# Minibinder variants against a Halobacteria N-acetyltransferase

The target was an N-acetyltransferase from Halobacteria.

Target sequence: MGDSQRNDPASAVADIELGARSAISDRATLGYEYAADAGATVLGADATVRAGSIVYADVRAGDGFTTGHNALVREHTEFGDDVLVGTNTVIDGRTTVGSHVSLQTNVYVPRETVIGDDVFVGPGAVLTNDPYPVRQDVDLEGPTIADSASIGANATVLPGVTVGERAFVAAGAVVTDDVPPETLAAGVPAEPRDLPEPLDGSNTIA

Starting binder sequence: GDPSSPEDLKAWEREQAAERVAMEYLFALVERAADEGGPEISPEELDAIFAEADEFYQEMRAKNLDPEEARALLEEKLAS

The two are predicted to dock like this:
């Protein structure tokens, strides 16, 4: 009976799979068909996609995927669980993002970026992937943001840079070289802070 | 509910404020440690800093603070 009456879900057009309790604005676009025969958009449970946001075909996210308004997530991008793509944030495709990641308002994430788990990227931060801003034939190199790293507001991270595990990039910094794990990098160009002193919690608020 | 409704927008703004304010606090703790003459941030100090910022985040959520209330609480914490 049902097989002789082909149901709509088997079409070759970009399919959408949503987990339970997901809330998608009527003014959002899921499964934007950027190419013929583009693949599915797959969001897990408890997704929230707000007005004006566009999520391309060939995007996969785990549970708790959340957008602000007017977010753009392009194709071939994978997310873990509990990821926020903030208002006006653009992920330009071909990017891997882990779990428990917060990309704040007006962040730019270029193609070929790798973001680990537990990362937050402050408002207005710009990740880049073009080492030669004039026209050239070189490969694009997105940055790598390791687990638990934090990128301050309006910071810029240059192509191919690795920001190490639990590292911090101060607000407004321009990161031109790798940032070692567990360090604070600040300034233009950013440099790791190397301060002589054992600091051990004695000045805590409690 | 509808993720674009006025009620959802208010809930969204509160959640965003808590997260942003908690991040500002986190950075302030890190910068304070660096300014007070420490070398690289030790793993133990980082664990303490992350835990303190998370406690602050959870406090704001439990109190269901709006953006102005969250900012005021941050300013109070930073003044100490």
């Amino acid at each position: 009976m049902g097989d002789s009456q082909r149901n709509d879900p088997a079409s070759a057009v970009a399919d959408i799979e949503l987990g339970a309790r997901s809330a998608i604005s009527d003014r959002a676009t899921l499964g934007y068909e950027y190419a013929a025969d583009a693949g599915a958009t797959v969001l897990g449970a408890d997704a929230t996609v707000r007005a004006g946001s566009i999520v391309y075909a060939d995007v996969r996210a785990g549970d708790g995927f959340t957008t602000g308004h007017n977010a753009l997530v392009r194709e071939h991008t994978e997310f873990g669980d509990d990821v926020l793509v903030g208002t006006n944030t653009v992920i330009d495709g071909r990017t891997t993002v882990g779990s428990h990641v917060s990309l704040q308002t007006n962040v730019y994430v270029p193609r070929e970026t790798v973001i680990g788990d537990d990362v937050f990227v402050g408002p207005g931060a710009v990740l880049t992937n073009d080492p030669y801003p004039v026209r050239q034939d070189v490969d694009l190199e997105g940055p790598t943001i390791a687990d638990s790293a934090s990128i301050g507001a309006n910071a810029t991270v240059l192509p191919g840079v690795t920001v190490g595990e639990r590292a911090f990039v101060a607000a407004g910094a321009v990161v031109t070289d790798d940032v070692p794990p567990e360090t604070l990098a600040a300034g233009v160009p950013a440099e790791p802070r190397d301060l002589p002193e054992p600091l051990d919690g004695s000045n805590t608020i409690a | 509910g509808d993720p674009s409704s006025p009620e959802d927008l208010k809930a969204w703004e509160r959640e965003q404020a808590a997260e942003r304010v908690a991040m500002e606090y986190l950075f302030a703790l890190v910068e304070r440690a660096a300014d007070e003459g420490g070398p690289e941030i030790s793993p133990e100090e980082l664990d303490a800093i992350f835990a303190e910022a998370d406690e602050f985040y959870q406090e704001m959520r439990a109190k269901n603070l709006d953006p102005e209330e969250a900012r005021a609480l941050l300013e109070e914490k930073l003044a100490s």

Every structure and binding outcome described here was computed, not measured.

1. The first variant combined G1Y and P3Y in the binder's N-terminal loop. Gly1 had only grazed target Ala23, while Pro3 lay against target Ala23, Ile24 and Ser25 and made a backbone hydrogen bond to target Arg50. The pair rendered the binder far less potent in the prediction, and the starting sequence remained the working design. No reliable binding arrangement emerged. Bulky rings may have been hard to fit where the compact proline sat, but neither substitution was tested alone.

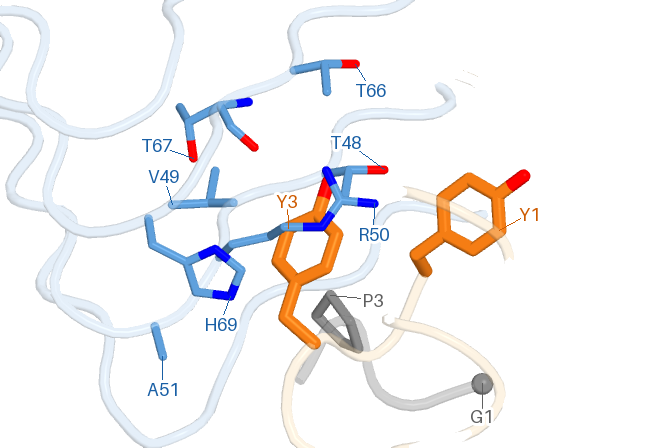
G1Y and P3Y overlaid on the earlier pose near target Thr48, Arg50 and His69, with old side chains in gray, new ones in orange and target residues in blue. These views use one predicted model apiece and draw its polar contacts as dashes; the discussion ignores those that don't recur across predictions.

2. L26I changed a residue in the binder's first helix that rested on target Phe168. Under this substitution, predicted affinity fell sharply, and Leu26 was kept. The variant could not be placed on the target with confidence. Isoleucine is similarly hydrophobic but branches closer to the backbone, so it probably suited either the helix or the fit against the ring less well.

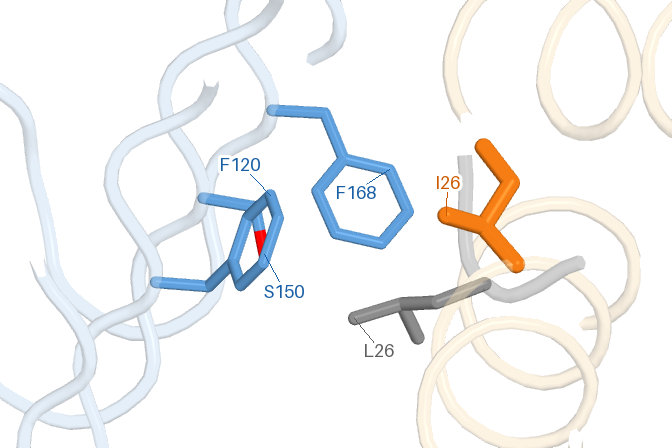
L26I beside target Phe120, Ser150 and Phe168.

3. A33D, in the first helix, was paired with G38N in the following loop. Neither original residue had a persistent target contact. The variant's modelled engagement faded badly, and both substitutions were dropped. There was no dependable pose, so contacts could not explain the result. Aspartate is a poor helix former and glycine permits unusual turns, so either change might have disturbed the binder's own shape.

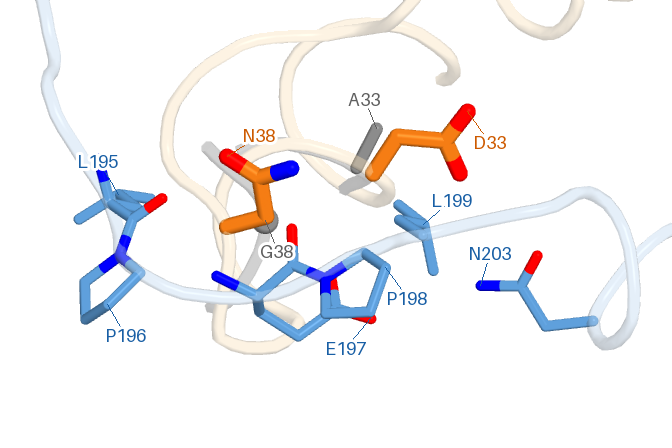
A33D and G38N overlaid on the earlier pose near target Leu195, Pro196, Glu197 and Asn203.

4. F50E replaced a ring in the binder's second helix that leaned on target Arg166 and Phe168. The mutant looked like a large improvement in predicted binding and became the working design. Glu50 formed a salt bridge with target Arg166, and binder Pro43 gained packing against target Glu182. A carboxylate probably complemented the arginine's positive charge well enough to outweigh the lost aromatic contact.

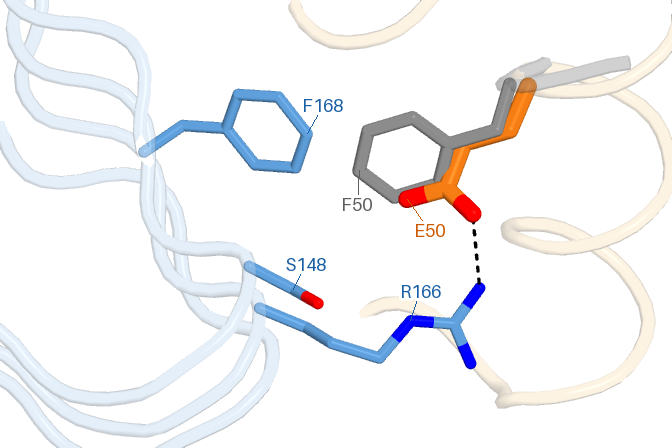
F50E beside target Ser148, Arg166 and Phe168.

5. S4D altered the N-terminal loop, where Ser4 had made only glancing contact with target Ser25, Arg27, Ala51 and His69. It made the binder more potent by computation and was carried forward. Asp4 packed against and hydrogen-bonded to target Ser25 and formed a salt bridge with target Arg27, although binder Pro3 lost its packing on target Thr48. The short acidic side chain seemed to give the loop a specific polar anchor.

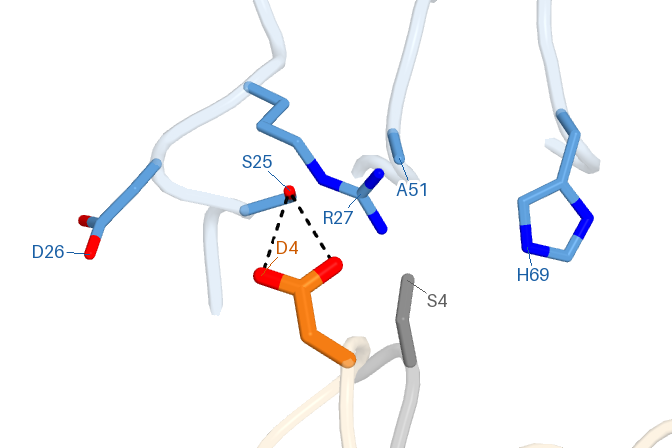
S4D among target Ser25, Asp26, Arg27 and His69.

6. W12F and V30A reduced the size of two side chains in the first helix. Trp12 had covered target Arg50, Thr66, Thr67, Gly68 and Leu84, and Val30 had touched target Phe168 and Leu184. With both substitutions, predicted affinity went up, and they joined the working design. Phe12 retained target Arg50, Gly68 and Leu84, while Ala30 retained target Phe168. Binder Phe27 gained contact with target Ile151, and binder Ala34 lost contact with target Leu184. Smaller side chains may have let the helix settle more comfortably, though their separate contributions were unknown.

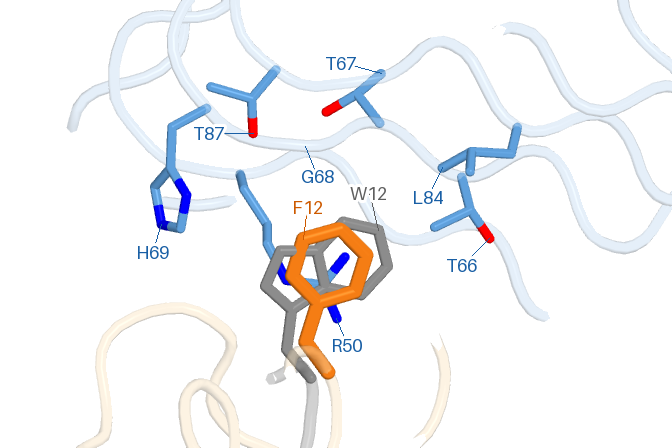
W12F with target Arg50, Thr66, Gly68 and Leu84.

7. F12Y was combined with L46A in the second helix. Phe12 had sat against target Arg50, Gly68 and Leu84, and Leu46 against target Arg166, Phe168 and Glu182. The variant's computed engagement weakened greatly, so the working design was unchanged. Tyr12 kept target Arg50 and Gly68 but lost Leu84, Ala46 only brushed target Arg166, and binder Glu31 no longer packed against target Leu184. Shortening the leucine plausibly left a gap, but this variant alone could not separate that effect from the added hydroxyl.

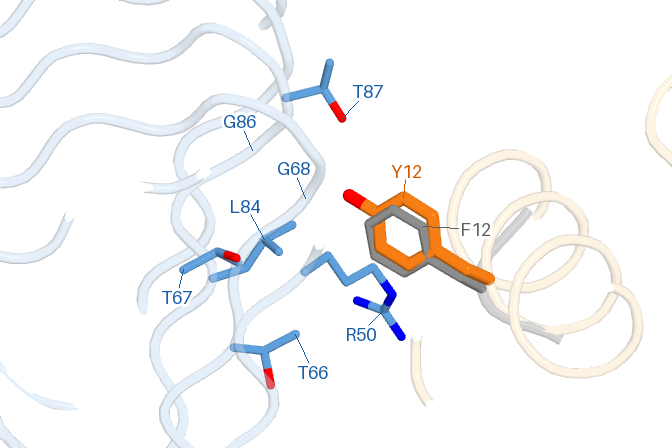
F12Y, from the variant also carrying L46A, with target Arg50, Gly68 and Leu84.

8. D4L replaced the loop aspartate that bonded with target Ser25 and Arg27. In the prediction, this mutant looked like a long step backward, and Asp4 stayed. No trustworthy pose was obtained. Leucine's side chain can form neither a hydrogen bond nor a salt bridge. Since serine had been tolerated earlier without that bridge, nonpolar bulk at a polar patch probably added to the cost.

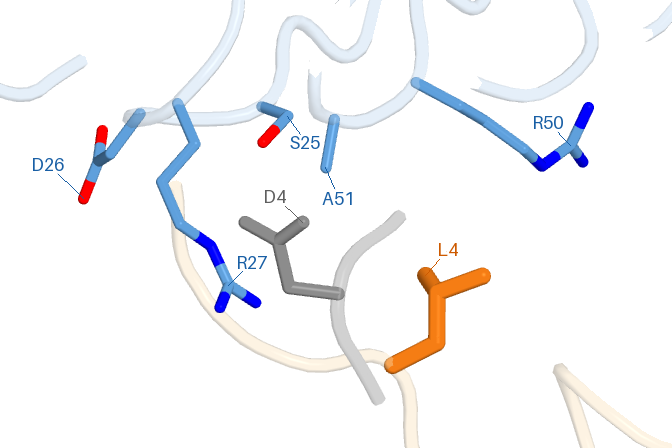
D4L overlaid on the earlier pose near target Ser25, Asp26 and Arg27.

9. P39G changed the loop between the first two helices. Pro39 had shared a backbone hydrogen bond with target Leu184 and nestled against target Pro192 and Arg193. The substitution left predicted potency about the same and was not adopted. Gly39 lost the packing but made backbone hydrogen bonds with target Leu184 and Arg193, while binder Phe27 lost touch with target Ile151. Backbone pairing appeared to matter more here than the proline ring.

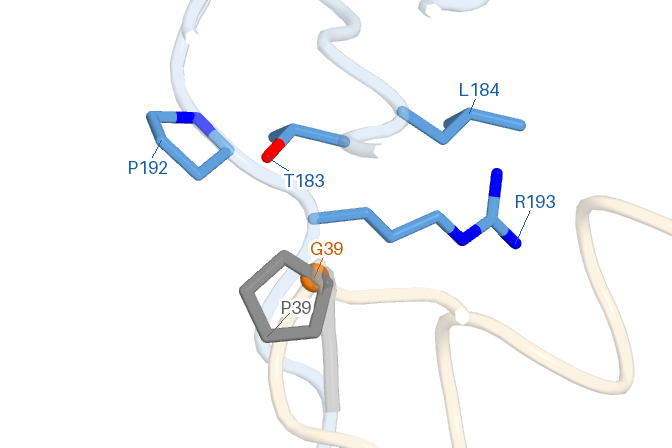
P39G beside target Thr183, Leu184, Pro192 and Arg193.

10. F12Y was next made alone, on the ring that contacted target Arg50, Gly68 and Leu84. Predicted affinity held steady, and Phe12 was retained. Tyr12 again touched target Arg50 and Gly68 but not Leu84, apparently at little cost. This pointed to L46A as the main source of the loss in variant 7, although an effect of the combination remained possible.

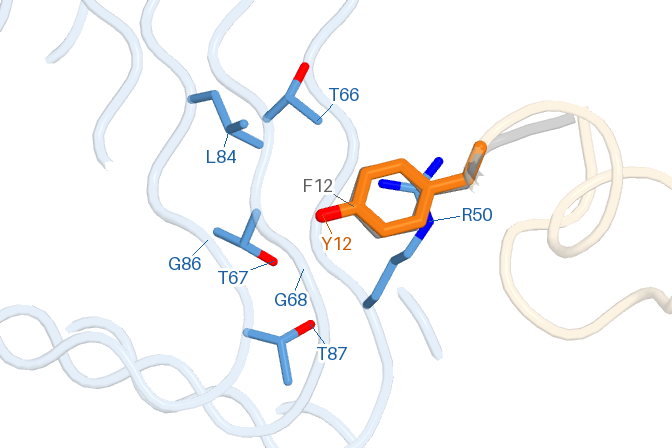
F12Y alone, with target Arg50, Gly68 and Leu84.

11. P39D returned to the proline that paired with the backbone of target Leu184 and lay against target Pro192 and Arg193. The variant's modelled engagement remained about level, and the working design kept Pro39. Aspartate preserved the backbone bond and the packing against target Arg193, but lost Pro192 and formed no salt bridge. As with glycine, the result suggested a contact that depended little on the side chain.

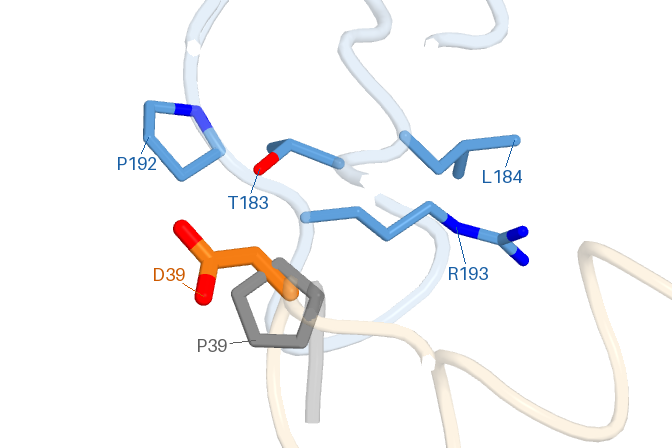
P39D beside target Leu184, Pro192 and Arg193.

12. R32K exchanged basic residues in the first helix, where Arg32 had no lasting contact with the target. The mutant looked like a wash for predicted binding and was set aside. Lys32 found no regular partner either. Keeping the charge at a position outside the contact surface presumably changed little.

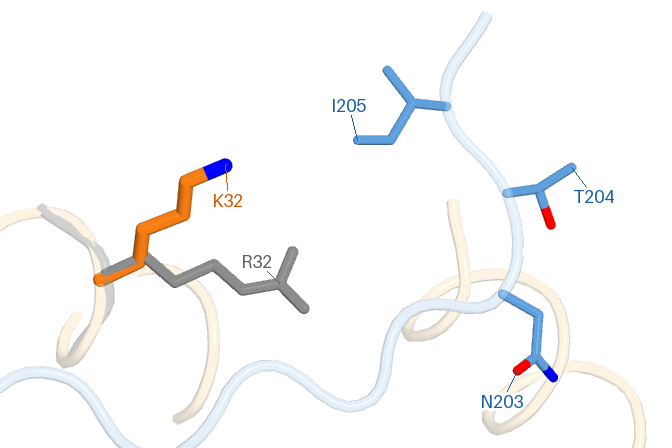
R32K with target Asn203, Thr204 and Ile205.

13. F27L replaced a first-helix ring that spanned target Phe120, Ser150, Ile151, Gly152 and Phe168. It rendered the binder less potent in the model, so Phe27 stayed. Leu27 reached only target Phe168, and binder Pro43 lost its packing against target Glu182. Leucine probably lacked the broad, flat face needed to cover this patch.

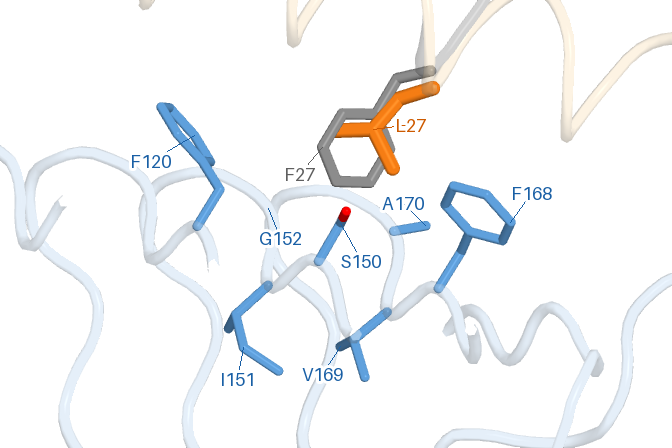
F27L among target Phe120, Ser150, Ile151, Gly152 and Phe168.

14. I41S altered the connecting loop, where the backbone of Ile41 hydrogen-bonded to that of target Glu182. Under I41S, expected affinity went down, and isoleucine was kept. Ser41 held no stable target contact, and the binder shifted its position. Binder Glu19 gained a hydrogen bond to target Gln104 and binder Ala33 met target Pro196, while binder Pro43 came away from target Glu182. Although the original bond used the backbone, the branched side chain may have held the loop in the shape needed to make it.

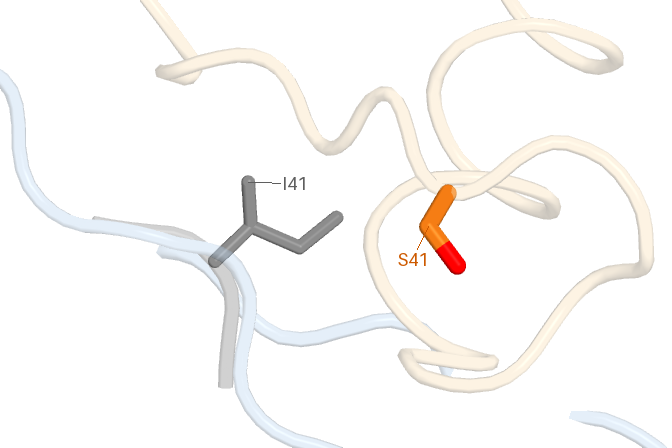
I41S with the old binder overlaid on the new pose and no target residue near enough to draw.

15. E55A removed a second-helix charge that had no consistent partner on the target. Predicted engagement stayed much the same, and Glu55 was retained. Ala55 likewise made no sustained contact, suggesting that this position contributed little to the interface.

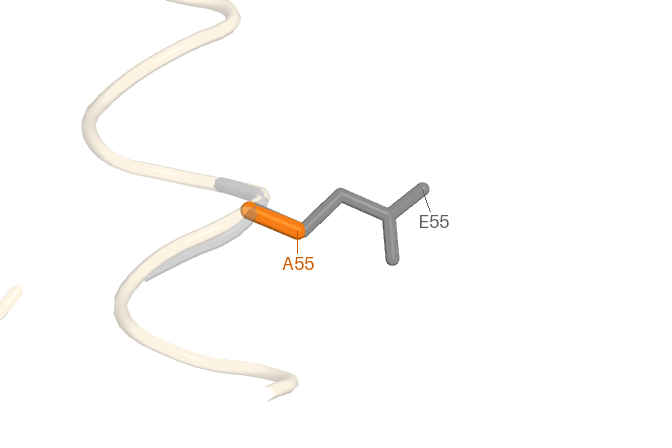
E55A, with no target residue near enough to draw.

The best design overall was variant 6, which carried S4D, W12F, V30A and F50E. Its predicted binding was far better than that of the starting sequence, and its interface was modelled with confidence.

Final binder sequence: GDPDSPEDLKAFEREQAAERVAMEYLFALAERAADEGGPEISPEELDAIEAEADEFYQEMRAKNLDPEEARALLEEKLAS

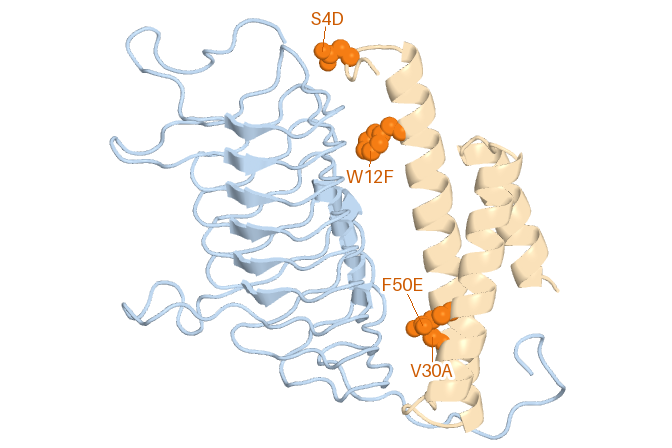
The whole final complex, with the target in pale blue, the binder in pale orange and the side chains that differ from the start as orange spheres.

The predictions favored a hydrophobic center with polar anchors around it. Target Phe120 and Phe168 were covered by binder Met23, Leu26, Phe27, Ala30 and Leu46. Shape appeared to matter there, with leucine preferred at position 26, an aromatic ring at 27 and probably a substantial nonpolar side chain at 46. Phenylalanine and tyrosine served about equally at binder position 12, and Phe12 with Ala30 outperformed the bulkier original pair.

Acidic side chains were favored at binder positions 4 and 50, facing target Arg27 and Arg166. Binder Asp8, Asp35 and Asp47 also paired with target Arg50, Arg193 and Arg166, respectively, and binder Gln16, Glu19 and Arg20 hydrogen-bonded to the target's Ser102 to Thr105 stretch, though none of these was varied. The connecting loop bound target Glu182 and Leu184 through its backbone, tolerating change at position 39 but preferring isoleucine to serine at 41. The substitutions tried at binder positions 32 and 55 made little difference.

The predictions argued against leucine at binder positions 4 and 27, isoleucine at 26 and probably alanine at 46, as well as the paired substitutions G1Y with P3Y and A33D with G38N.